# A helical minibinder against a GCN5-related N-acetyltransferase

A phenylalanine on a β-strand lay at the centre of this site on a bacterial GCN5-related N-acetyltransferase, surrounded by hydrophobic side chains and a more polar rim. The binder, 66 residues long, covered it with two helices. All structures and outcomes here were model predictions, not experimental results.

Target sequence: MNSPLPSNLELEAVRLKFEKIIHAEPGGELVPYFHFRIIIKNGTDVGHINFKVGNTRHIIMCVGHIGFEIEEKYRGNAYAYYACKALKPLILQHFKKIILTSDPENRPSLKTIEKLGARYLEEIEVPPDDPSYKSGSLRKKRFEWVL

Starting binder: MTERERREEKLEMLEEMIRALKEELEYLRKKKGSDEDEEEREEMIRSLETLLELLEEQYDALKKQQ

A model of the two together, with the target as the first chain:
């Protein structure tokens, strides 16, 4: 049975509030993506999570289908983990498995990816022509999350 | 939160996402890319159209539940 989509996109301590689709623009973002805020029970906005619908080289190799960030003072509560799982019904409408990436030094991100049970694939050098390189990401670890 | 409030939040989110998807699809369809980008753009449009159809079905079904 398919889950209703998107349910309330919530799980445990978090819910996702859809804010907008950021579209690809000349000189801007390479792919459009859904932008959600991560809201906890008392209404506090603790960060964001993005979902990119597509399988372009940029997505598959460098940034993955999901990006997230929890503000530092709210870390340590597994909010990124819950946000990823809360997004699962939306992801499942397009993909049975997705790519996650992280800078090798980003321990909070790597911990979240590990907790999701994603399978490590490889570490790559970011191509110089990818926006991630210009932002200072020289290498990425790539993972596959089977939903 | 009450069951009614949860339903209203779900309807609101669906409506917002539907509106945003229609807007993005309009944008993508108007932007004829180069030949090199065309296949990726068409795949992305198809993916978003599939999602839009699903969201509209869910919105309509939820709206009719009372």
């Amino acid at each position: 049975m398919n889950s209703p989509l998107p349910s309330n996109l919530e799980l445990e301590a978090v819910r996702l509030k859809f804010e907008k689709i950021i579209h690809a623009e000349p000189g801007g973002e390479l792919v459009p993506y859904f932008h959600f805020r991560i809201i906890i029970k008392n209404g506090t906005d603790v960060g964001h999570i993005n979902f990119k619908v597509g399988n372009t080289r940029h997505i598959i190799m460098c940034v993955g289908h999901i990006g997230f960030e929890i503000e530092e003072k709210y870390r340590g509560n597994a909010y990124a983990y819950y946000a990823c799982k809360a997004l699962k019904p939306l992801i499942l409408q397009h993909f049975k498995k997705i790519i996650l990436t992280s800078d090798p030094e980003n321990r909070p991100s790597l911990k979240t990816i590990e907790k999701l049970g994603a399978r490590y694939l490889e570490e790559i050098e970011v191509p110089p022509d990818d926006p991630s390189y210009k932002s200072g990401s020289l290498r990425k670890k790539r993972f596959e999350w089977v939903l | 939160m009450t069951e009614r409030e949860r339903r209203e939040e779900k309807l609101e989110m669906l409506e917002e996402m539907i509106r945003a998807l229609k807007e993005e699809l309009e944008y993508l369809r108007k932007k004829k890319g180069s030949d090199e980008d065309e296949e990726e753009r068409e795949e992305m449009i198809r993916s978003l159209e599939t999602l839009l159809e699903l969201l509209e079905e869910q919105y309509d079904a939820l709206k009719k539940q009372q």

That central residue, target Phe34, met binder Met17 and Leu21 from helix 1 and Leu51 from helix 2. Each variant was built on the running best and compared with it.

## Helix 1 along the strands

When introduced together, p.Leu21Phe and p.Tyr27Phe severely impaired predicted binding. Binder Leu21 had packed against target Ile21 and Phe34, and Tyr27 had hydrogen-bonded to the backbone of target Ala24. Crowding or the missing hydroxyl could have been responsible, but the variant had no reliable pose to examine.

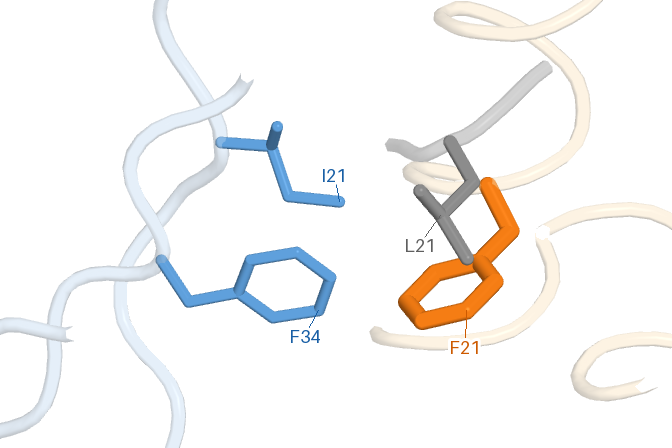
The p.Leu21Phe edit beside target Ile21 and Phe34, with the old side chain gray, the new one orange and target residues blue. Dashes in these pictures mark polar contacts in a single prediction; a bond that most other predictions lack is treated as absent in the text.

The p.Glu16Gln, p.Asp60Ala variant gained predicted affinity and became the running best. Binder residue 16 stayed against target Phe18, perhaps a better neighbour for a neutral amide, while residue 60 had no lasting contact either way. Binder Glu9 gained a salt bridge to target Arg15 and Ser47 a hydrogen bond to target His94, though Gln58 lost its bond to the target backbone.

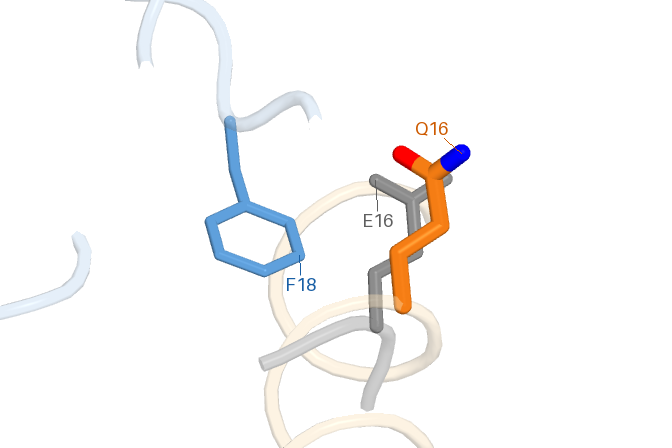
The p.Glu16Gln edit beside target Phe18.

Binding was examined for p.Met13Trp, p.Leu21Met, p.Tyr27Gln and p.Leu54Gln together, and the prediction was a large loss. Binder Met13 had rested on target Leu9, Phe18 and Phe36, where a rigid indole might fit poorly. Without a dependable pose, the four edits could not be told apart.

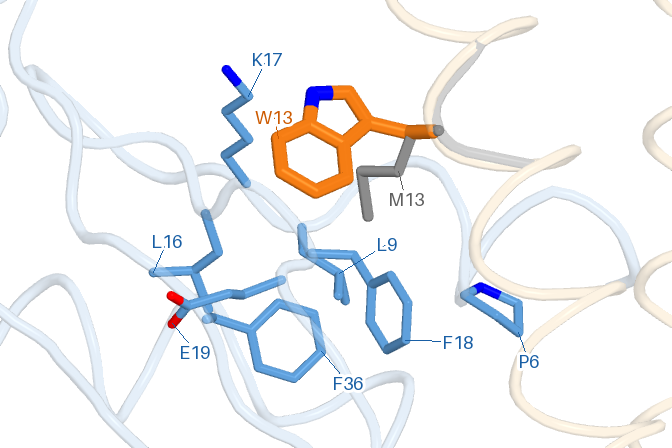
The p.Met13Trp edit near target Leu9, Phe18 and Phe36, with the variant laid onto the earlier pose.

If p.Met1Ile and p.Glu9Arg were introduced, modelled binding stayed about the same, and neither was kept. Binder residue 1 lost only a glancing contact. Arg9 gave up the salt bridge and packed against the like-charged target Arg15, suggesting that the bridge mattered little, or that new packing by binder Tyr27 and Leu28 on target Leu30 compensated.

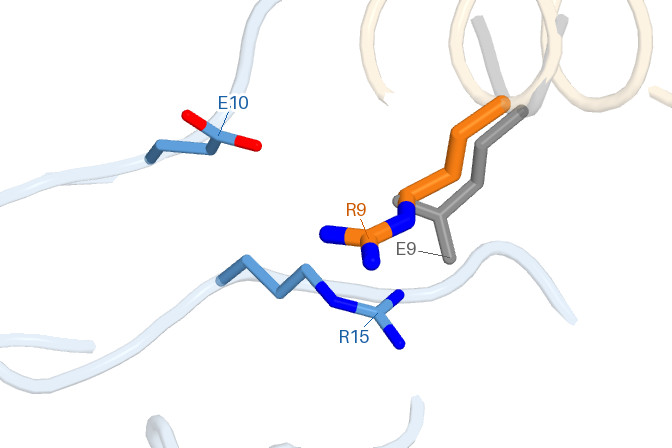
The p.Glu9Arg edit near target Glu10 and Arg15.

## Helix 2 and the patch around target Leu90

Together, p.Met44Ser and p.Leu51Phe were expected to raise affinity, and both were carried forward. Binder Ser44 still touched target Pro32. Leu51 had met target Pro6, Phe34 and Leu90; the new ring left Pro6, kept the other two and reached target Phe51, Val53 and His94. Fuller coverage of this largely hydrophobic patch was the likely benefit.

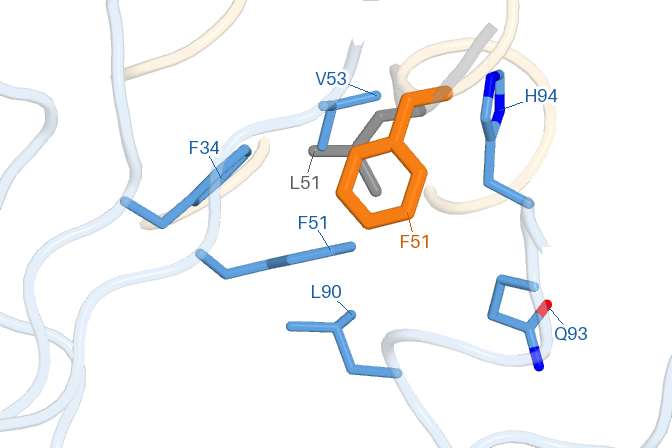
The p.Leu51Phe edit among target Phe34, Phe51, Val53, Leu90 and His94, with the old binder laid onto the new pose.

With p.Thr50His and p.Phe51Gln, computed binding deteriorated. Binder Gln51 hydrogen-bonded to target Gln93 and His94 but gave up the ring's hydrophobic packing. His50 only grazed target Gln93, whereas Thr50 had rested on His94. The new bonds apparently did not repay the lost packing.

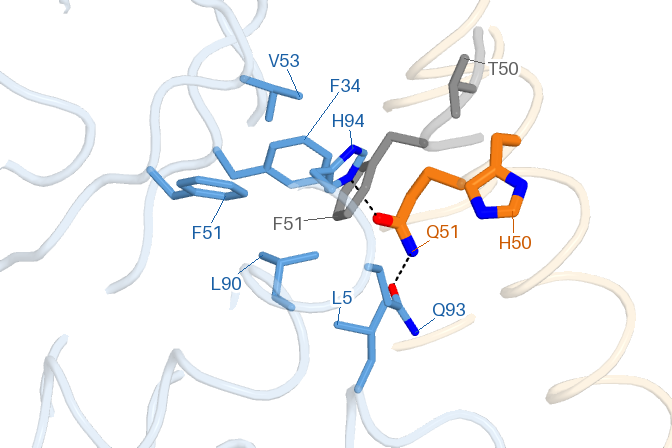
The p.Phe51Gln and p.Thr50His edits near target Phe34, Leu90, Gln93 and His94.

When introduced together, p.Asp37Phe, p.Leu54Asn, p.Leu55Lys and p.Gln58Glu improved predicted binding, giving a new running best. Binder Phe37 covered target Pro26 and Leu30, where aspartate had made no lasting contact. Asn54 settled against target Gln93, Lys55 stayed peripheral, and Glu58 exchanged contacts with target Pro4 and Leu5 for a hydrogen bond to Gln93. Both the added nonpolar surface and the polar pairing may have helped.

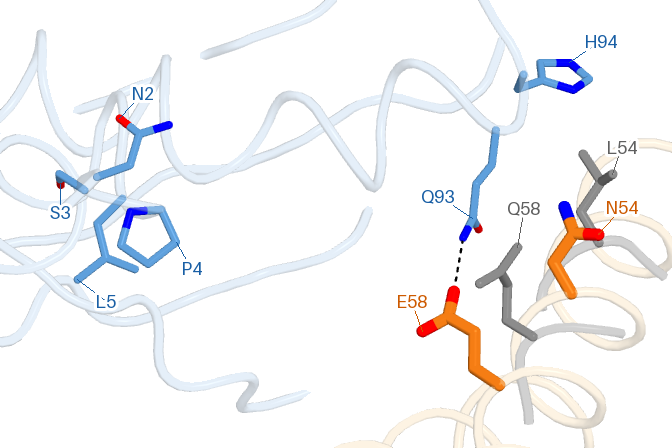
The p.Gln58Glu and p.Leu54Asn edits near target Pro4, Leu5 and Gln93.

## The histidines flanking the core

The p.Glu9Lys, p.Ala20Arg, p.Asp35Ser, p.Phe51Leu variant lost much of its predicted affinity and could not be placed reliably. Binder Ala20 had sat against target Phe18 and Ile21, probably leaving little room for arginine. The variant also gave up the ring at binder position 51 and the bridge to target Arg15.

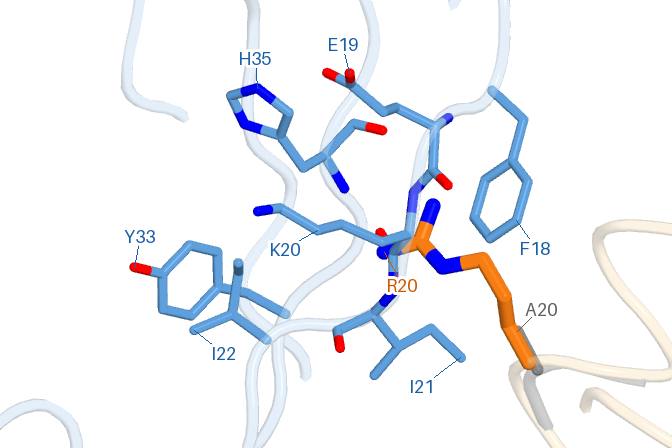
The p.Ala20Arg edit near target Phe18 and Ile21, with the variant laid onto the earlier pose.

For p.Glu9Ala, p.Leu21Ile, p.Glu24Tyr and p.Leu28Phe combined, the computed result was a large loss, with no trustworthy pose. Binder Glu24 had lain against target Ile21, His23 and Pro32 while hydrogen-bonding to His23. A bulky tyrosine might not reproduce that fit, though the other edits clouded the reading.

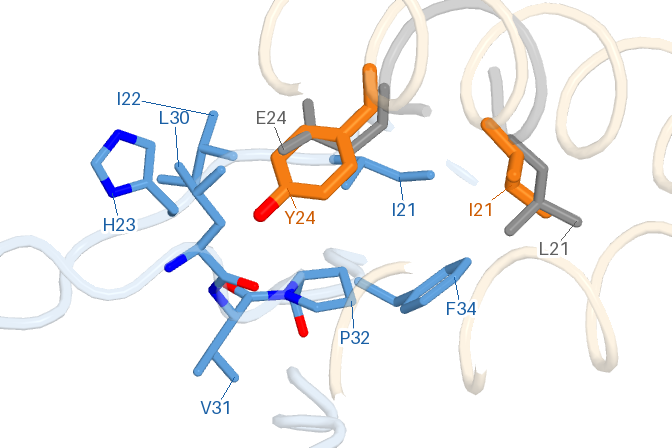
The p.Glu24Tyr and p.Leu21Ile edits near target Ile21, His23, Pro32 and Phe34.

If p.Glu9Met, p.Glu24Asp, p.Asp35Ile and p.Asn54Gln were introduced, predicted binding weakened sharply, and the pose became uncertain. Aspartate kept the charge at binder position 24 but, being one carbon shorter, may have fallen short of target His23. The contacts of binder Glu9 with target Arg15 and Asn54 with target Gln93 were also at stake.

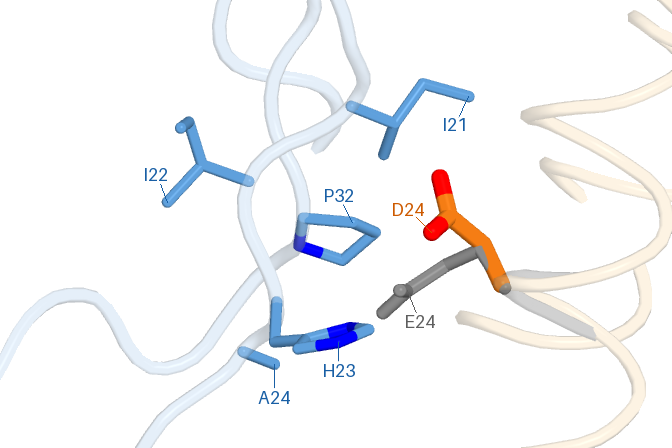
The p.Glu24Asp edit near target Ile21, His23 and Pro32, with the variant laid onto the earlier pose.

The pair p.Glu40Arg and p.Ser47Val was expected to leave affinity intact and was not retained. Binder Arg40 packed on target Thr56, which glutamate had only brushed. Val47 lost serine's hydrogen bond to target His94 but packed on both His94 and Val53, seemingly an even trade.

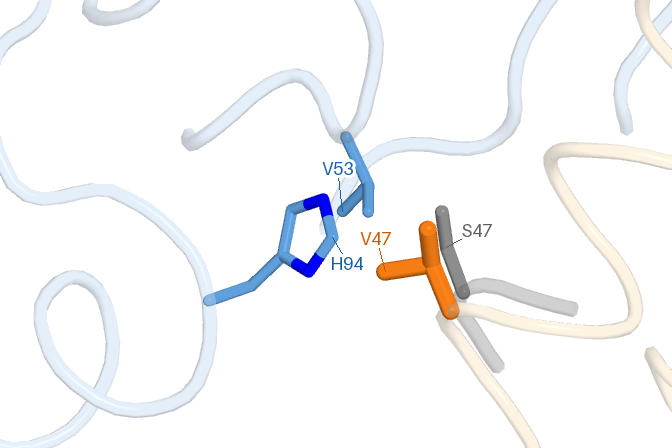
The p.Ser47Val edit beside target Val53 and His94.

With p.Glu24Met, p.Leu28Thr, p.Ser47Arg and p.Phe51Leu, modelled binding deteriorated greatly, and no convincing pose emerged. Methionine lacked the carboxylate that had engaged target His23, arginine replaced a small serine beside target His94, and leucine offered the hydrophobic patch less surface. Any of these could have contributed.

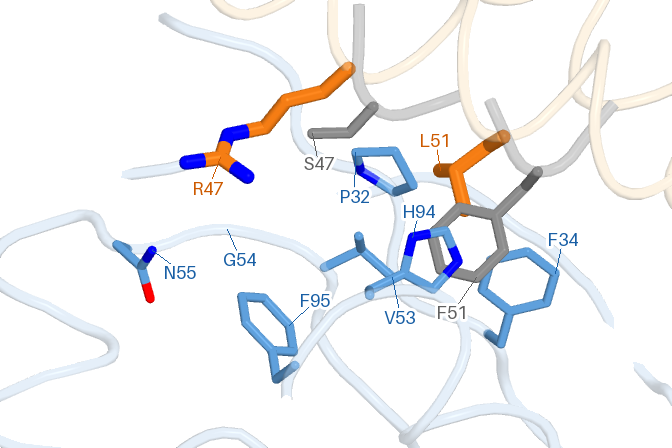
The p.Phe51Leu and p.Ser47Arg edits near target Phe34, Val53 and His94.

## The core and its edges

When introduced together, p.Met13Leu, p.Leu21Met, p.Glu24Asp and p.Phe51Trp badly impaired predicted binding. Each was chemically conservative, yet together they reshaped the side chains facing target Phe18, Ile21, His23 and Phe34. The lack of a reliable pose hinted that shape mattered as well as chemical class.

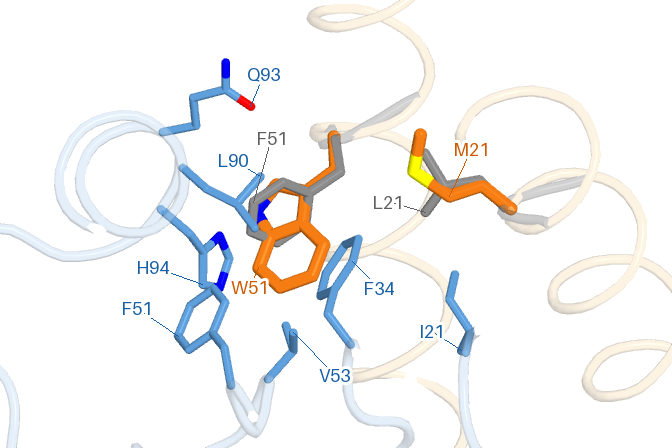
The p.Phe51Trp and p.Leu21Met edits near target Ile21, Phe34 and Leu90, with the variant laid onto the earlier pose.

The p.Met17Tyr, p.Tyr27Leu, p.Phe51Ser, p.Asn54Tyr variant lost a great deal of predicted affinity and docked differently. Binder Met17 had spanned target Phe18, Phe34 and Leu90, whereas Tyr17 met Leu5, Ile21, Pro32 and Phe34. Binder Leu27 moved from target His23 to Leu30, and Ser51 and Tyr54 lay by the target's N-terminus. Altering two core side chains probably unseated the binder.

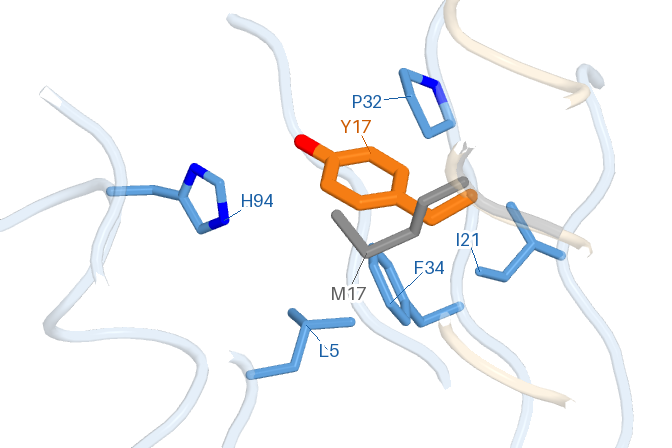
The p.Met17Tyr edit near target Leu5, Ile21, Pro32 and Phe34, with the old binder laid onto the new pose.

Binding was examined for p.Glu40Arg with p.Thr50Asn, and the prediction was parity, so the running best stood. Binder Arg40 lay against target Leu30 and Thr56, and Asn50 turned a slight contact with target Gln93 into a hydrogen bond to its backbone. These edge contacts apparently added little.

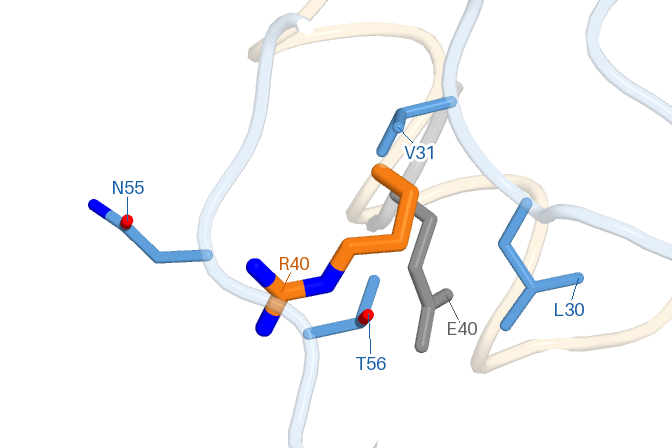
The p.Glu40Arg edit near target Leu30 and Thr56.

If p.Met17Tyr, p.Glu24Ser, p.Phe37Tyr and p.Glu40Tyr were introduced, computed binding weakened greatly and the pose changed. Binder Tyr17 again abandoned target Phe18 and Leu90, and Ser24 left target His23 for Leu30 and Val31. Tyr37 and Tyr40 both reached target Arg57. The new contacts, hydrogen bonds included, seemed a poor substitute for the original fit.

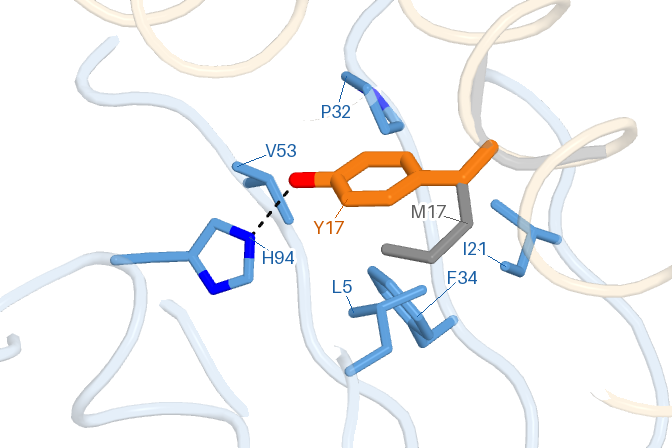
The p.Met17Tyr edit near target Pro32, Phe34 and His94, with the old binder laid onto the new pose.

Together, p.Arg7Ile, p.Lys10Gly, p.Leu21Ile and p.Arg41Lys were expected to raise affinity, and they entered the running best. Binder Ile21 kept leucine's contacts with target Ile21 and Phe34. Ile7 and Gly10 newly brushed target Leu5 and Asn8, while Lys41 stayed clear. Binder Arg6 gained packing on Leu5 and a backbone hydrogen bond to Asn8, so removing long cationic side chains may have let the target's N-terminal segment approach.

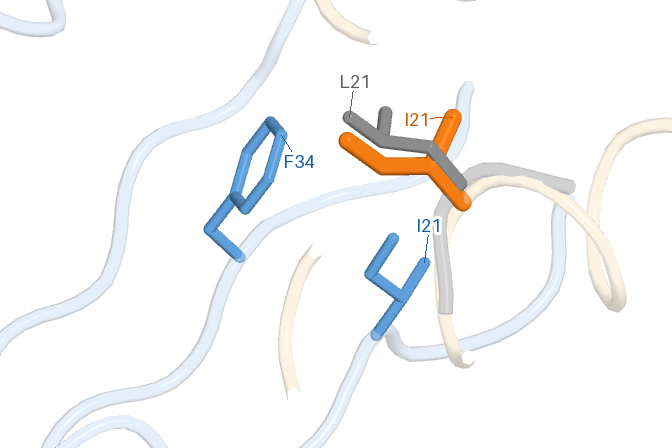
The p.Leu21Ile edit beside target Ile21 and Phe34.

With p.Met13Ile and p.Glu24Ala, predicted binding deteriorated sharply and the pose shifted. Binder Ile13 met only target Leu5, whereas methionine had reached Asn8, Leu9, Lys17 and Phe18. Ala24 lost glutamate's packing and its hydrogen bonds to target His23 and the Ala24 backbone. Binder Arg6 also lost contacts, including a salt bridge to target Glu10, suggesting that helix 1 had slipped.

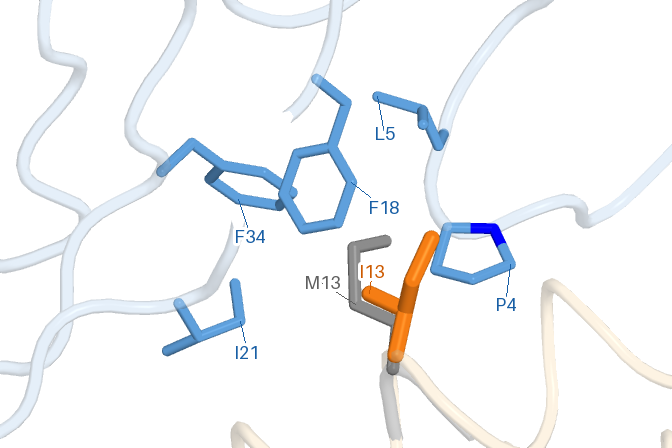
The p.Met13Ile edit near target Leu5 and Phe18, with the old binder laid onto the new pose.

## The whole interface

The best design overall was the variant that added p.Arg7Ile, p.Lys10Gly, p.Leu21Ile and p.Arg41Lys to the earlier retained edits. It had a confidently modelled interface and was predicted to bind far better than the starting binder.

Final binder: MTERERIEEGLEMLEQMIRAIKEELEYLRKKKGSDEFEEEKEESIRSLETFLENKEEEYAALKKQQ

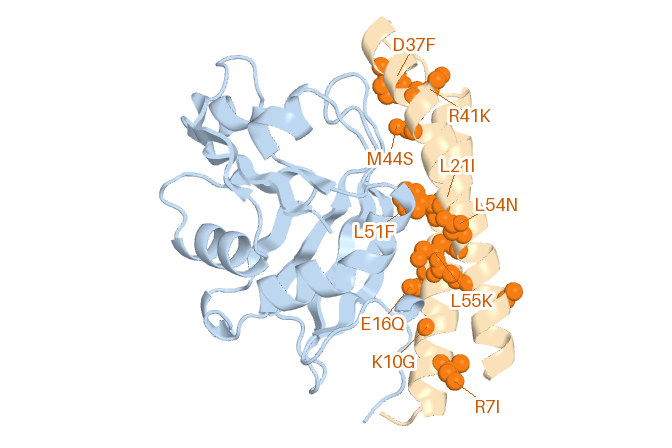
The final complex, with the target pale blue, the binder pale orange and side chains that differ from the start as orange spheres.

Because edits came in groups, the preferences at single positions remained inferences. The predictions favored a closely fitted hydrophobic core over target Phe18, Ile21, Phe34 and Leu90: flexible methionines at binder positions 13 and 17, a small alanine at 20, leucine or isoleucine at 21, and phenylalanine at 51. Around that core, they favored binder Glu24 against target His23, Phe37 over the Pro26 and Leu30 loop, polar residues at 54 and 58 near target Gln93, and Arg6 beside target Glu10. Binder positions 9, 40, 47 and 50 tolerated some substitutions without benefit.

The predictions argued against larger aromatics in the helix 1 core, polar residues at binder position 51, and replacing Met13 or Glu24, whose every substitution appeared in a large loss. Above all, they disfavored trading core packing for hydrogen bonds at the rim.